# Reviewing a helical minibinder against GM16203

The starting design is an 83-residue minibinder that lays its first and third helices against GM16203, a protein from the melanogaster subgroup. All structures and effects described here come from computational prediction, not measurement.

Target sequence, possibly one domain of the protein: MGKSWLYSLKKDDFPAIARALGIKLEGLVEEMRKTLSEFIDQTADEPESVAIIEALEKEYGRRPARRGESHRRRRPWVRSLDFR

Starting binder: HLSAEDREILNILKANIRDRIRAIRRAIRGIRSPRLRREARRLARRSRRLVRRNPSIRELSRAEERLWNMLDALSAAIAAAAQ

Co-folded model of the target and the binder:
Amino acid sequence: MGKSWLYSLKKDDFPAIARALGIKLEGLVEEMRKTLSEFIDQTADEPESVAIIEALEKEYGRRPARRGESHRRRRPWVRSLDFR
Amino acid sequence: HLSAEDREILNILKANIRDRIRAIRRAIRGIRSPRLRREARRLARRSRRLVRRNPSIRELSRAEERLWNMLDALSAAIAAAAQ
């Protein structure tokens, strides 16, 4: 099971993920990623958990912060909107 | 000795850090405090240097956290000034 999607998460994403999984995520982002990674490993044999994790991976894995889903790309613009 | 997944994670974190640095540079334009602007610029420079030094996942994750905290502070200062 891939875990690279955990590193595409923004800081503000973790509360929603915690709620979806019914777990507690606290502390630094590094610590929350570790907790998620351990949860994924611990629940790899549980179909309900795997389904939720796969849905989360799909939702967050390539954050379409590509506003990109709207067709408004161009740039040299460096207006990253990550601080939103 | 790096796995393909570890390389992907490193690339994601480096891209995140570069994006955060650009966001900080943009946000600084709305900051009146010279001290806050200097702190933000200093963090951005340290983070860019870190990316170039072949860092570990742990080092990059910690730098990303600092950049997020700085962006939160800049955003709060901008919002406060707008009131």
């Amino acid at each position: 099971m891939g875990k690279s999607w955990l590193y595409s998460l923004k800081k503000d994403d973790f509360p929603a993920i915690a709620r979806a999984l019914g777990i507690k995520l606290e502390g630094l982002v590094e610590e929350m990623r570790k907790t998620l990674s351990e949860f994924i490993d611990q629940t790899a044999d549980e179909p309900e958990s795997v389904a939720i994790i796969e849905a989360l991976e799909k939702e967050y894995g390539r954050r379409p912060a590509r506003r990109g889903e709207s067709h408004r790309r161009r740039r040299p613009w460096v207006r990253s909107l990550d601080f939103r | 000795h790096l796995s393909a997944e570890d390389r992907e994670i490193l690339n994601i974190l480096k891209a995140n850090i570069r994006d955060r640095i650009r966001a900080i540079r943009r946000a600084i334009r709305g900051i009146r405090s010279p001290r806050l602007r200097r702190e933000a610029r200093r963090l951005a420079r340290r983070s860019r240097r870190l990316v170039r030094r072949n860092p570990s996942i742990r080092e990059l994750s910690r730098a990303e956290e600092r950049l997020w905290n700085m962006l939160d502070a800049l955003s709060a200062a901008i919002a406060a000034a707008a009131q």

On binder helix 1, Glu5, Glu8, Ile9, Ile12, Leu13 and Asn16 gather around target Ser4 and Tyr7. On helix 3, Trp68 rests against target Lys10, Lys11 and Val29, and Glu65 hydrogen-bonds to the backbone of target Val29. Glu64 and Asp72 form salt bridges with target Arg33 and Lys11, respectively.

Each step alters the incumbent, the best design so far. Residues belong to the binder unless labelled as the target's.

## The two contact helices and their surroundings

Step 1 swaps isoleucine 9 to valine, leucine 71 to isoleucine and aspartate 72 to threonine. Predicted affinity is lower. The variant cannot be placed reliably, but valine offers less surface to target Ser4 and Tyr7, and threonine cannot keep the salt bridge to target Lys11.

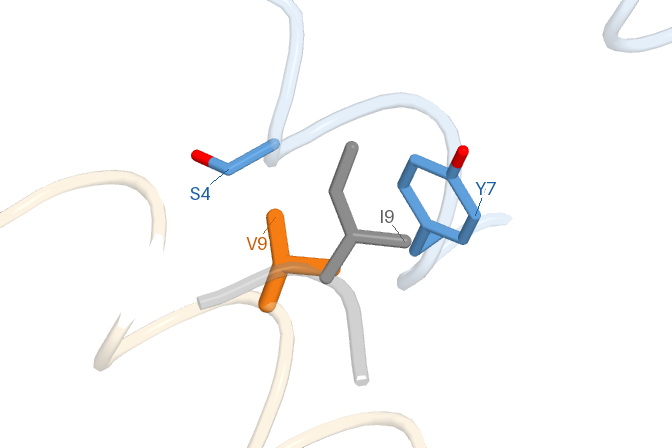
Isoleucine 9 to valine, with the old side chain gray, the new one orange, and target Ser4 and Tyr7 blue. Each close-up shows one of several predicted models, with close polar atoms joined by dashes; the text follows the consensus of the predictions, so the two can differ.

Step 2, asparagine 16 to tyrosine with arginine 58 to alanine, is predicted to destabilize the complex greatly. In the incumbent, Asn16 bonds to the backbone of target Tyr7 and Arg58 grazes target Glu30. No dependable structure shows what replaces these contacts.

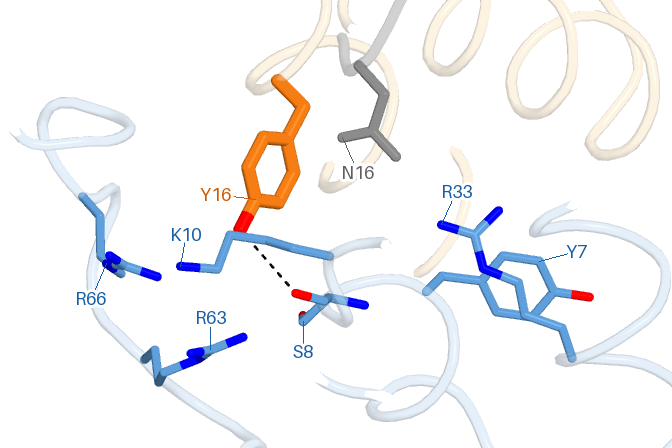
Asparagine 16 to tyrosine, with target residues including Tyr7, Ser8 and Lys10.

In step 3, alanine 27 to leucine and arginine 35 to glutamine leave predicted affinity about the same. The binder shifts, but neither site, on helices 1 and 2 respectively, holds a target contact before or after. The starting design stays.

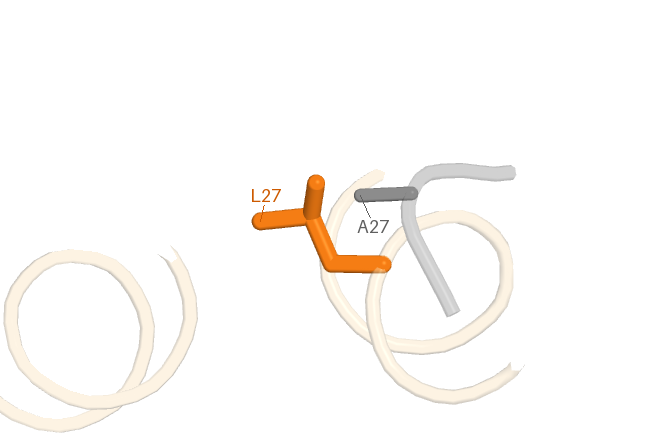
Alanine 27 to leucine, with no target residue near enough to draw.

## Around target Arg33 and the interface rim

Step 4 combines alanine 23 to aspartate, arginine 58 to alanine and glutamate 64 to glutamine. Predicted affinity is higher, and all three carry forward. Gln64 replaces the salt bridge to target Arg33 with a hydrogen bond, and the shifted binder adds another from Ser61 while losing the Asn16 bond. Asp23 has no stable partner, and Ala58 still only grazes target Glu30. Neutral polar partners may suit the target arginine, though no swap is isolated.

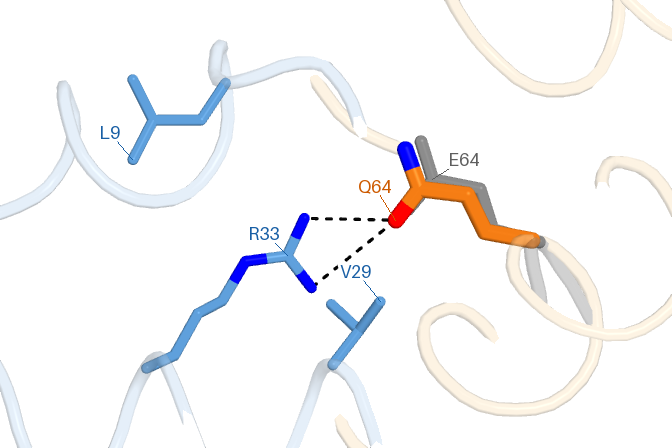
Glutamate 64 to glutamine near target Leu9, Val29 and Arg33, with the old binder overlaid on the new pose.

Step 5 brings glutamate 8 to glutamine, arginine 20 to lysine and glutamine 64 to arginine, and predicted affinity is far lower. The placement is uncertain. Arg64 would put a positive charge beside target Arg33, a plausible repulsion, while Gln8 may alter the hydrogen bond to target Ser4.

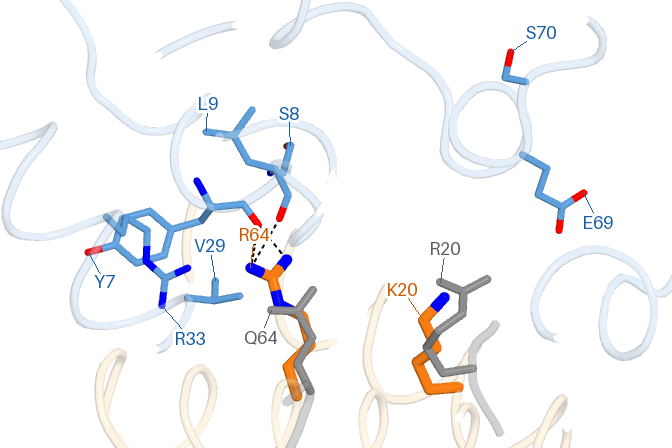
Glutamine 64 to arginine and arginine 20 to lysine, with target residues including Arg33 and Glu69.

Arginine 26 to isoleucine, glutamine 64 to tyrosine and glutamate 65 to glutamine make up step 6, which is predicted to destabilize the complex severely. Tyr64 bonds to the backbone of target Ser8 instead of to target Arg33. Position 65 moves its backbone bonding from target Val29 to target Leu9 and Lys11, and Glu5 loses its backbone bonds. The new partners apparently come at the cost of the original seating.

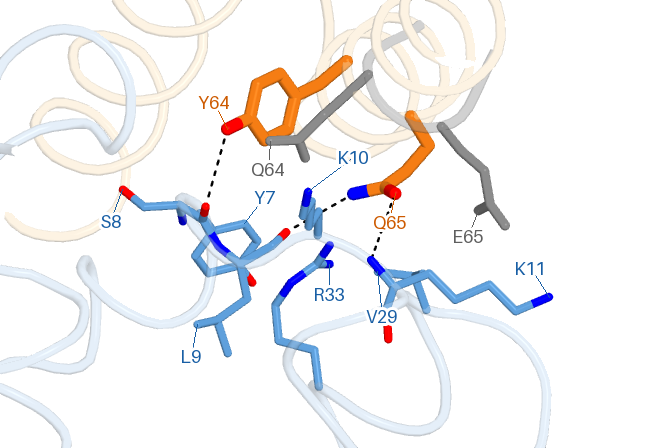
Glutamate 65 to glutamine and glutamine 64 to tyrosine, with target residues including Ser8, Val29 and Arg33.

Step 7 swaps arginine 20 to leucine, glutamine 64 to aspartate and alanine 73 to valine. Predicted affinity is much lower, with no trustworthy placement. Of these sites, only 64 engages the target in the incumbent, and aspartate may be too short to meet target Arg33 well.

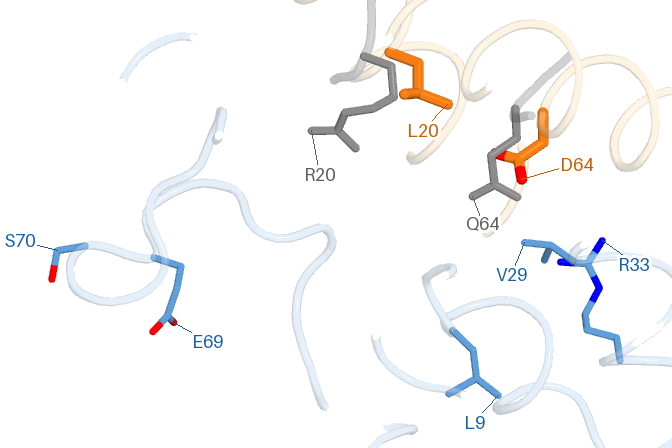
Glutamine 64 to aspartate and arginine 20 to leucine, with target residues including Arg33 and Glu69.

Step 8 pairs arginine 20 to leucine with serine 75 to glutamate. The pair is predicted to stabilize the complex and joins the incumbent. Neither site contacts the target steadily, but the binder shifts and Asn16 regains its bond to target Tyr7. Reduced positive charge may help against the target's basic patches. Leu20 now looks an unlikely cause of the previous loss.

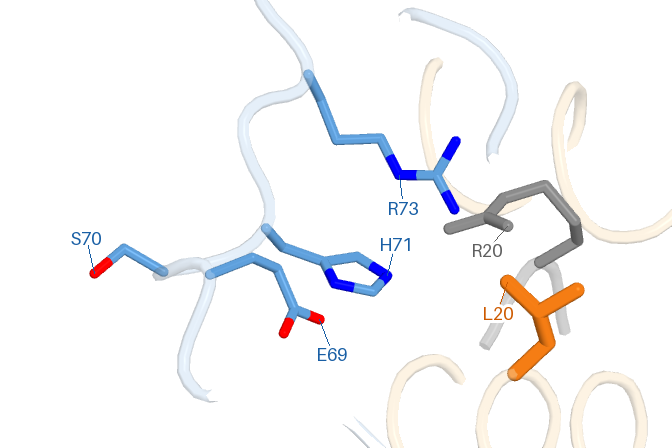
Arginine 20 to leucine, with target Glu69, Ser70, His71 and Arg73.

With leucine 20 to lysine, aspartate 23 to arginine and asparagine 69 to arginine in step 9, predicted affinity is far lower. No clear arrangement emerges. Every swap adds positive charge, and Asn69 lies at the edge of target Lys11, so repulsion is a reasonable inference.

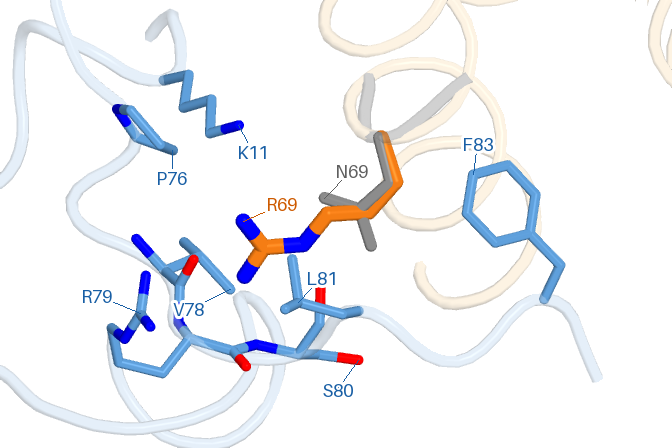
Asparagine 69 to arginine, overlaid on the earlier pose, with target residues including Lys11 and Phe83.

## Target Val29 and the loop at target Leu9

Step 10 makes three swaps: isoleucine 12 to alanine, glutamate 65 to aspartate and asparagine 69 to tyrosine. Together they are predicted to destabilize the complex sharply. Ala12 keeps target Tyr7 but no longer reaches target Ser4 or Ser8, and Tyr69 finds no lasting partner. Asp65 retains the contacts with target Leu28 and Val29, yet the binder moves and its Arg62 loses a salt bridge to target Glu30. The shorter side chains may force a poorer fit.

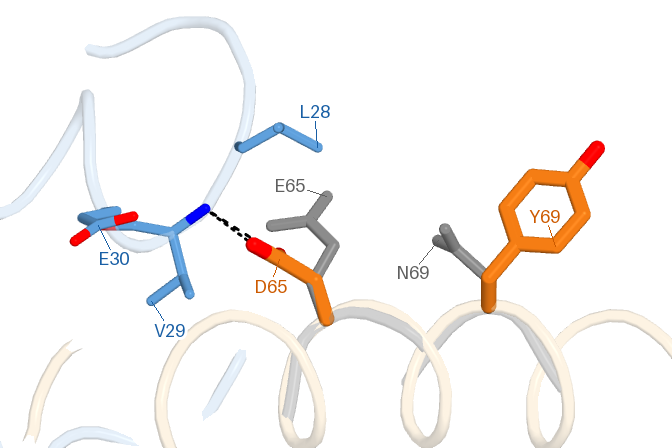
Glutamate 65 to aspartate and asparagine 69 to tyrosine, with target Leu28, Val29 and Glu30 and the old binder overlaid on the new pose.

Step 11, asparagine 16 to glycine with glutamate 65 to lysine, gives much lower predicted affinity. Both sites lose their bonds to the target backbone, though Lys65 still touches target Leu28. Lysine cannot accept a hydrogen bond as glutamate does, and glycine may also loosen helix 1.

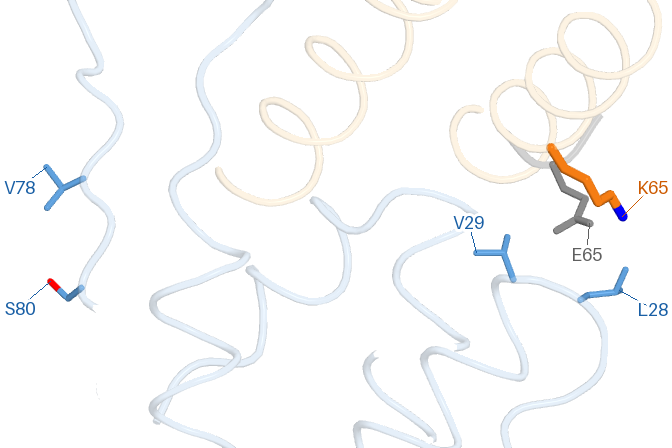
Glutamate 65 to lysine, with target Leu28, Val29, Val78 and Ser80.

In step 12, tryptophan 68 to glutamate and asparagine 69 to leucine are predicted to destabilize the complex greatly. The new contacts are uncertain, but glutamate probably cannot replace the broad ring covering target Val29 and the carbon chains of target Lys10 and Lys11, despite its complementary charge.

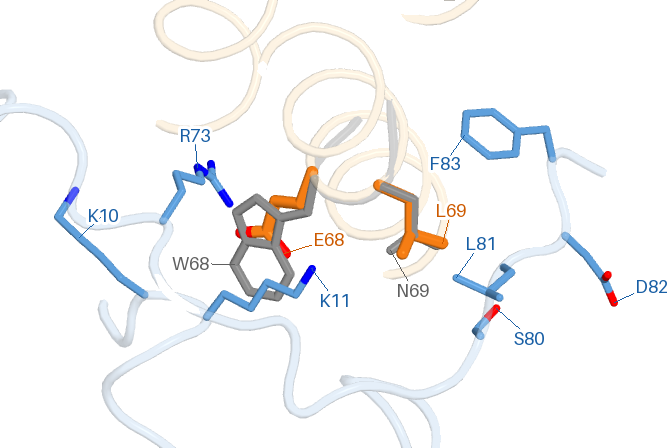
Tryptophan 68 to glutamate and asparagine 69 to leucine, overlaid on the earlier pose, with target residues including Lys10 and Lys11.

Step 13 swaps aspartate 6 to glutamate and asparagine 16 to tyrosine. Predicted affinity is higher, and both are kept. Tyr16 trades the backbone bond at target Tyr7 for one at target Leu9 and also lies against that leucine, while Glu8 loses a salt bridge to target Arg62. Glu6 has no steady contact, making the ring a plausible but unproven contributor. Tyr16 also appears in the large loss of step 2, so its value may depend on the other swaps now present.

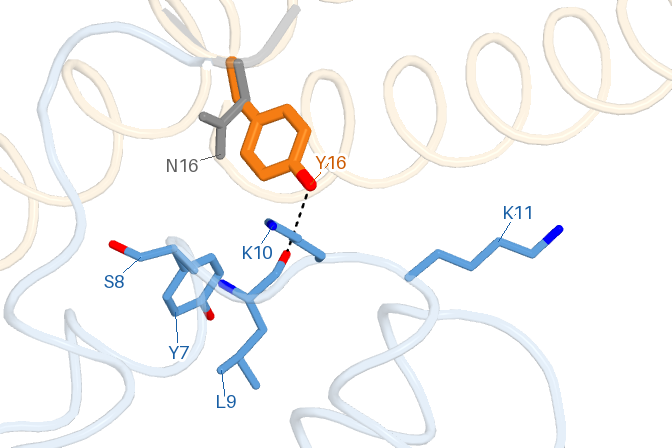
Asparagine 16 to tyrosine, with target Tyr7 through Lys11.

After isoleucine 12 to leucine and tryptophan 68 to isoleucine in step 14, predicted affinity is far lower. The incumbent's Trp68 covers target Lys10, Lys11, Phe14 and Val29, whereas Ile68 only brushes target Lys11 and Val29. Leu12 gives up target Tyr7 and Ser8. Hydrophobic character seems insufficient without matching shape.

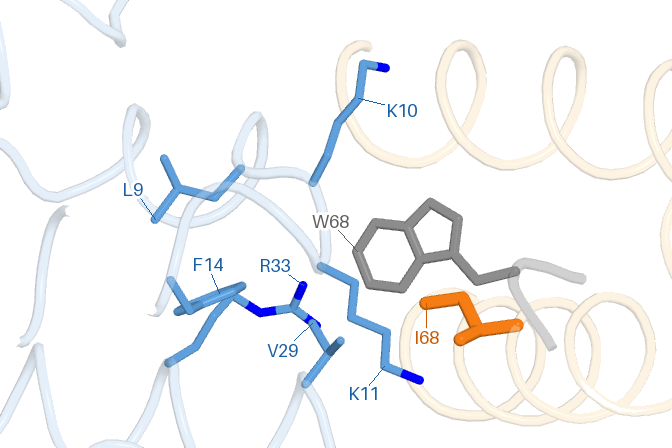
Tryptophan 68 to isoleucine, with target residues including Lys11, Phe14 and Val29.

## The target's first helix and neighbouring surfaces

Step 15 combines glutamate 8 to arginine, leucine 13 to phenylalanine and aspartate 19 to asparagine, and is predicted to destabilize the complex severely. Without a reliable structure, the reasons are tentative: Arg8 may disrupt the bond to target Ser4, and Phe13 may crowd target Tyr7 where leucine fits.

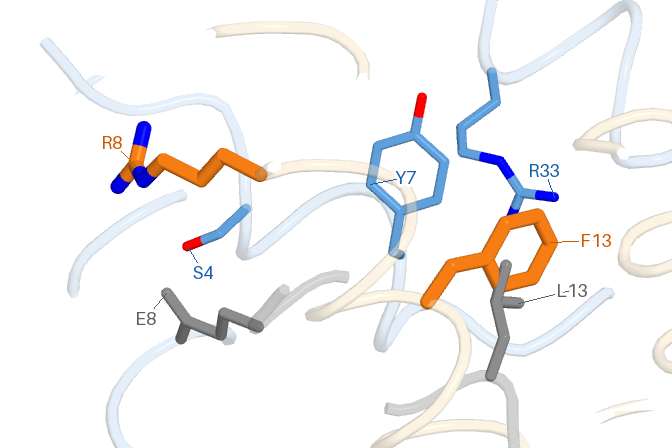
Leucine 13 to phenylalanine and glutamate 8 to arginine, with target Ser4, Tyr7 and Arg33.

Step 16 brings alanine 58 to arginine, serine 61 to leucine and tryptophan 68 to leucine. Predicted affinity is much lower. Leu61 cannot hydrogen-bond to target Arg33 and meets target Tyr7 instead, while Leu68 retains only target Val29. The shift also brings Glu65 close to target Glu30, probably adding repulsion to the lost packing.

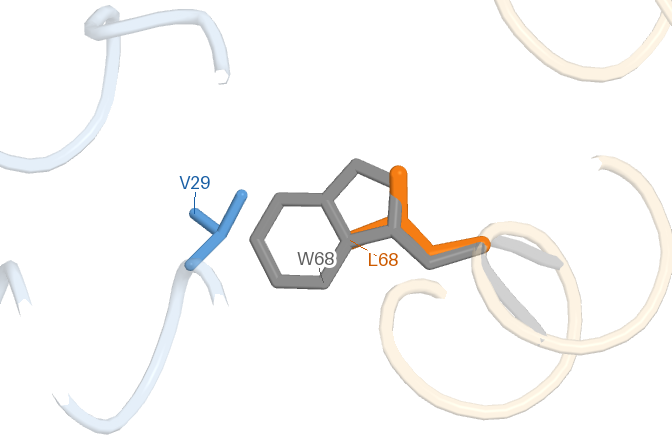
Tryptophan 68 to leucine beside target Val29, with the old binder overlaid on the new pose.

Glutamate 8 to asparagine and aspartate 19 to tyrosine, in step 17, are predicted to destabilize the complex strongly. The shorter Asn8 still bonds to target Ser4 but no longer nestles against it. Tyr19 exchanges a glancing touch on target Ala65 for a backbone bond at target Arg67. These modest changes do not explain so large a loss, though removing two negative charges might.

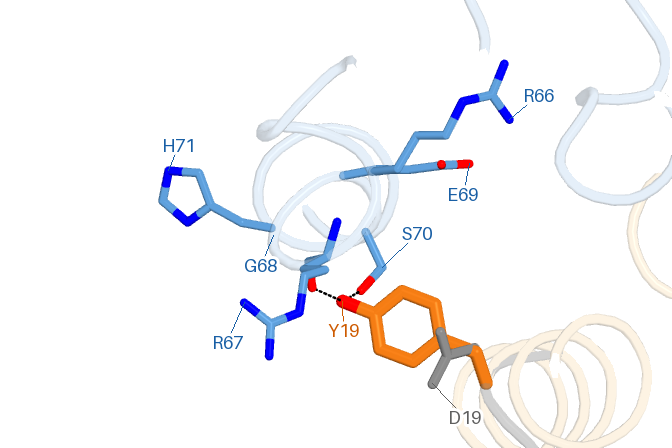
Aspartate 19 to tyrosine near target Arg66 through His71, with the old binder overlaid on the new pose.

Step 18 swaps tyrosine 16 to asparagine and tryptophan 68 to phenylalanine, leaving predicted affinity far lower. Asn16 returns from target Leu9 to target Tyr7, and the smaller Phe68 ring misses target Phe14. Binder Arg62 also loses its salt bridge to target Glu30. Reduced packing at either swapped site could contribute.

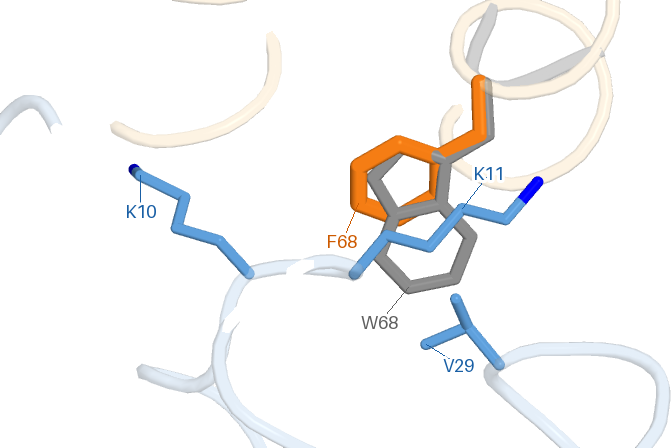
Tryptophan 68 to phenylalanine near target Lys10, Lys11 and Val29, with the old binder overlaid on the new pose.

Step 19, glutamate 5 to tryptophan with serine 61 to arginine, is predicted to destabilize the complex greatly. The binder has no convincing placement. Trp5 removes the carboxylate that bonds to the backbone of target Lys3 and Ser4, and Arg61 may crowd and repel target Arg33.

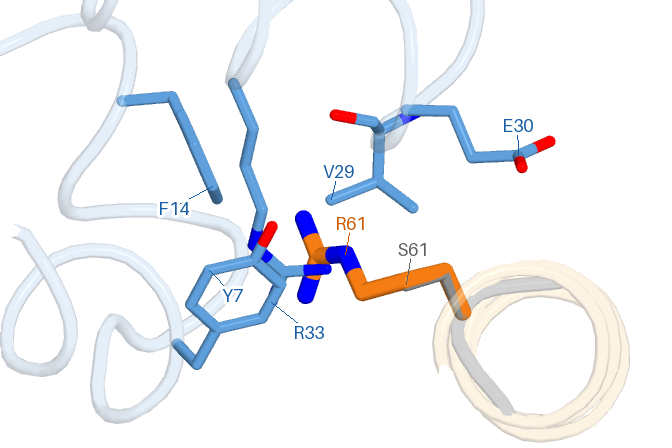
Serine 61 to arginine, overlaid on the earlier pose, with target residues including Glu30 and Arg33.

## The whole interface

The best design comes from step 13, with far higher predicted affinity than the start. It carries Glu6, Tyr16, Leu20, Asp23, Ala58, Gln64 and Glu75.

Final binder: HLSAEEREILNILKAYIRDLIRDIRRAIRGIRSPRLRREARRLARRSRRLVRRNPSIAELSRAQERLWNMLDALEAAIAAAAQ

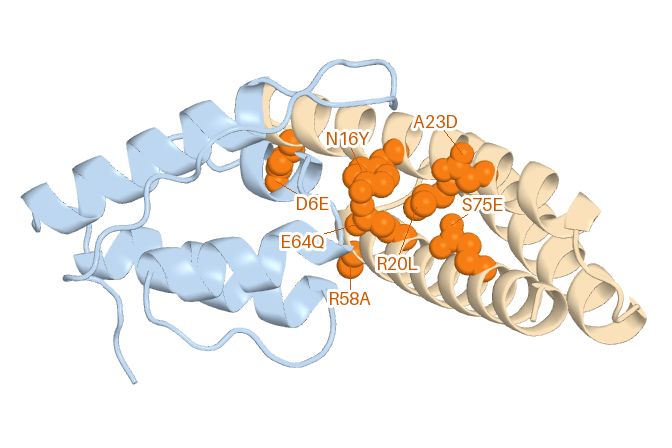
The final complex, with the target pale blue, the binder pale orange and side chains that differ from the start as orange spheres.

Because swaps come in groups, preferences at single positions remain inferences. On helix 1, the predictions favor Glu5 and Glu8 for hydrogen bonds around target Ser4, aliphatic Ile9, Ile12 and Leu13 against target Tyr7, and, in this background, Tyr16 at target Leu9.

On helix 3, they favor the full tryptophan ring at 68, glutamate at 65 for the backbone of target Val29, and neutral polar Ser61 and Gln64 beside target Arg33. Ile57 adds packing against target Tyr7, while binder Arg62 and Asp72 pair with target Glu30 and Lys11.

The predictions argue against shrinking Trp68, reshaping Ile12, placing bulky side chains at 61 or 64, and adding positive charge near the target's lysines and arginines.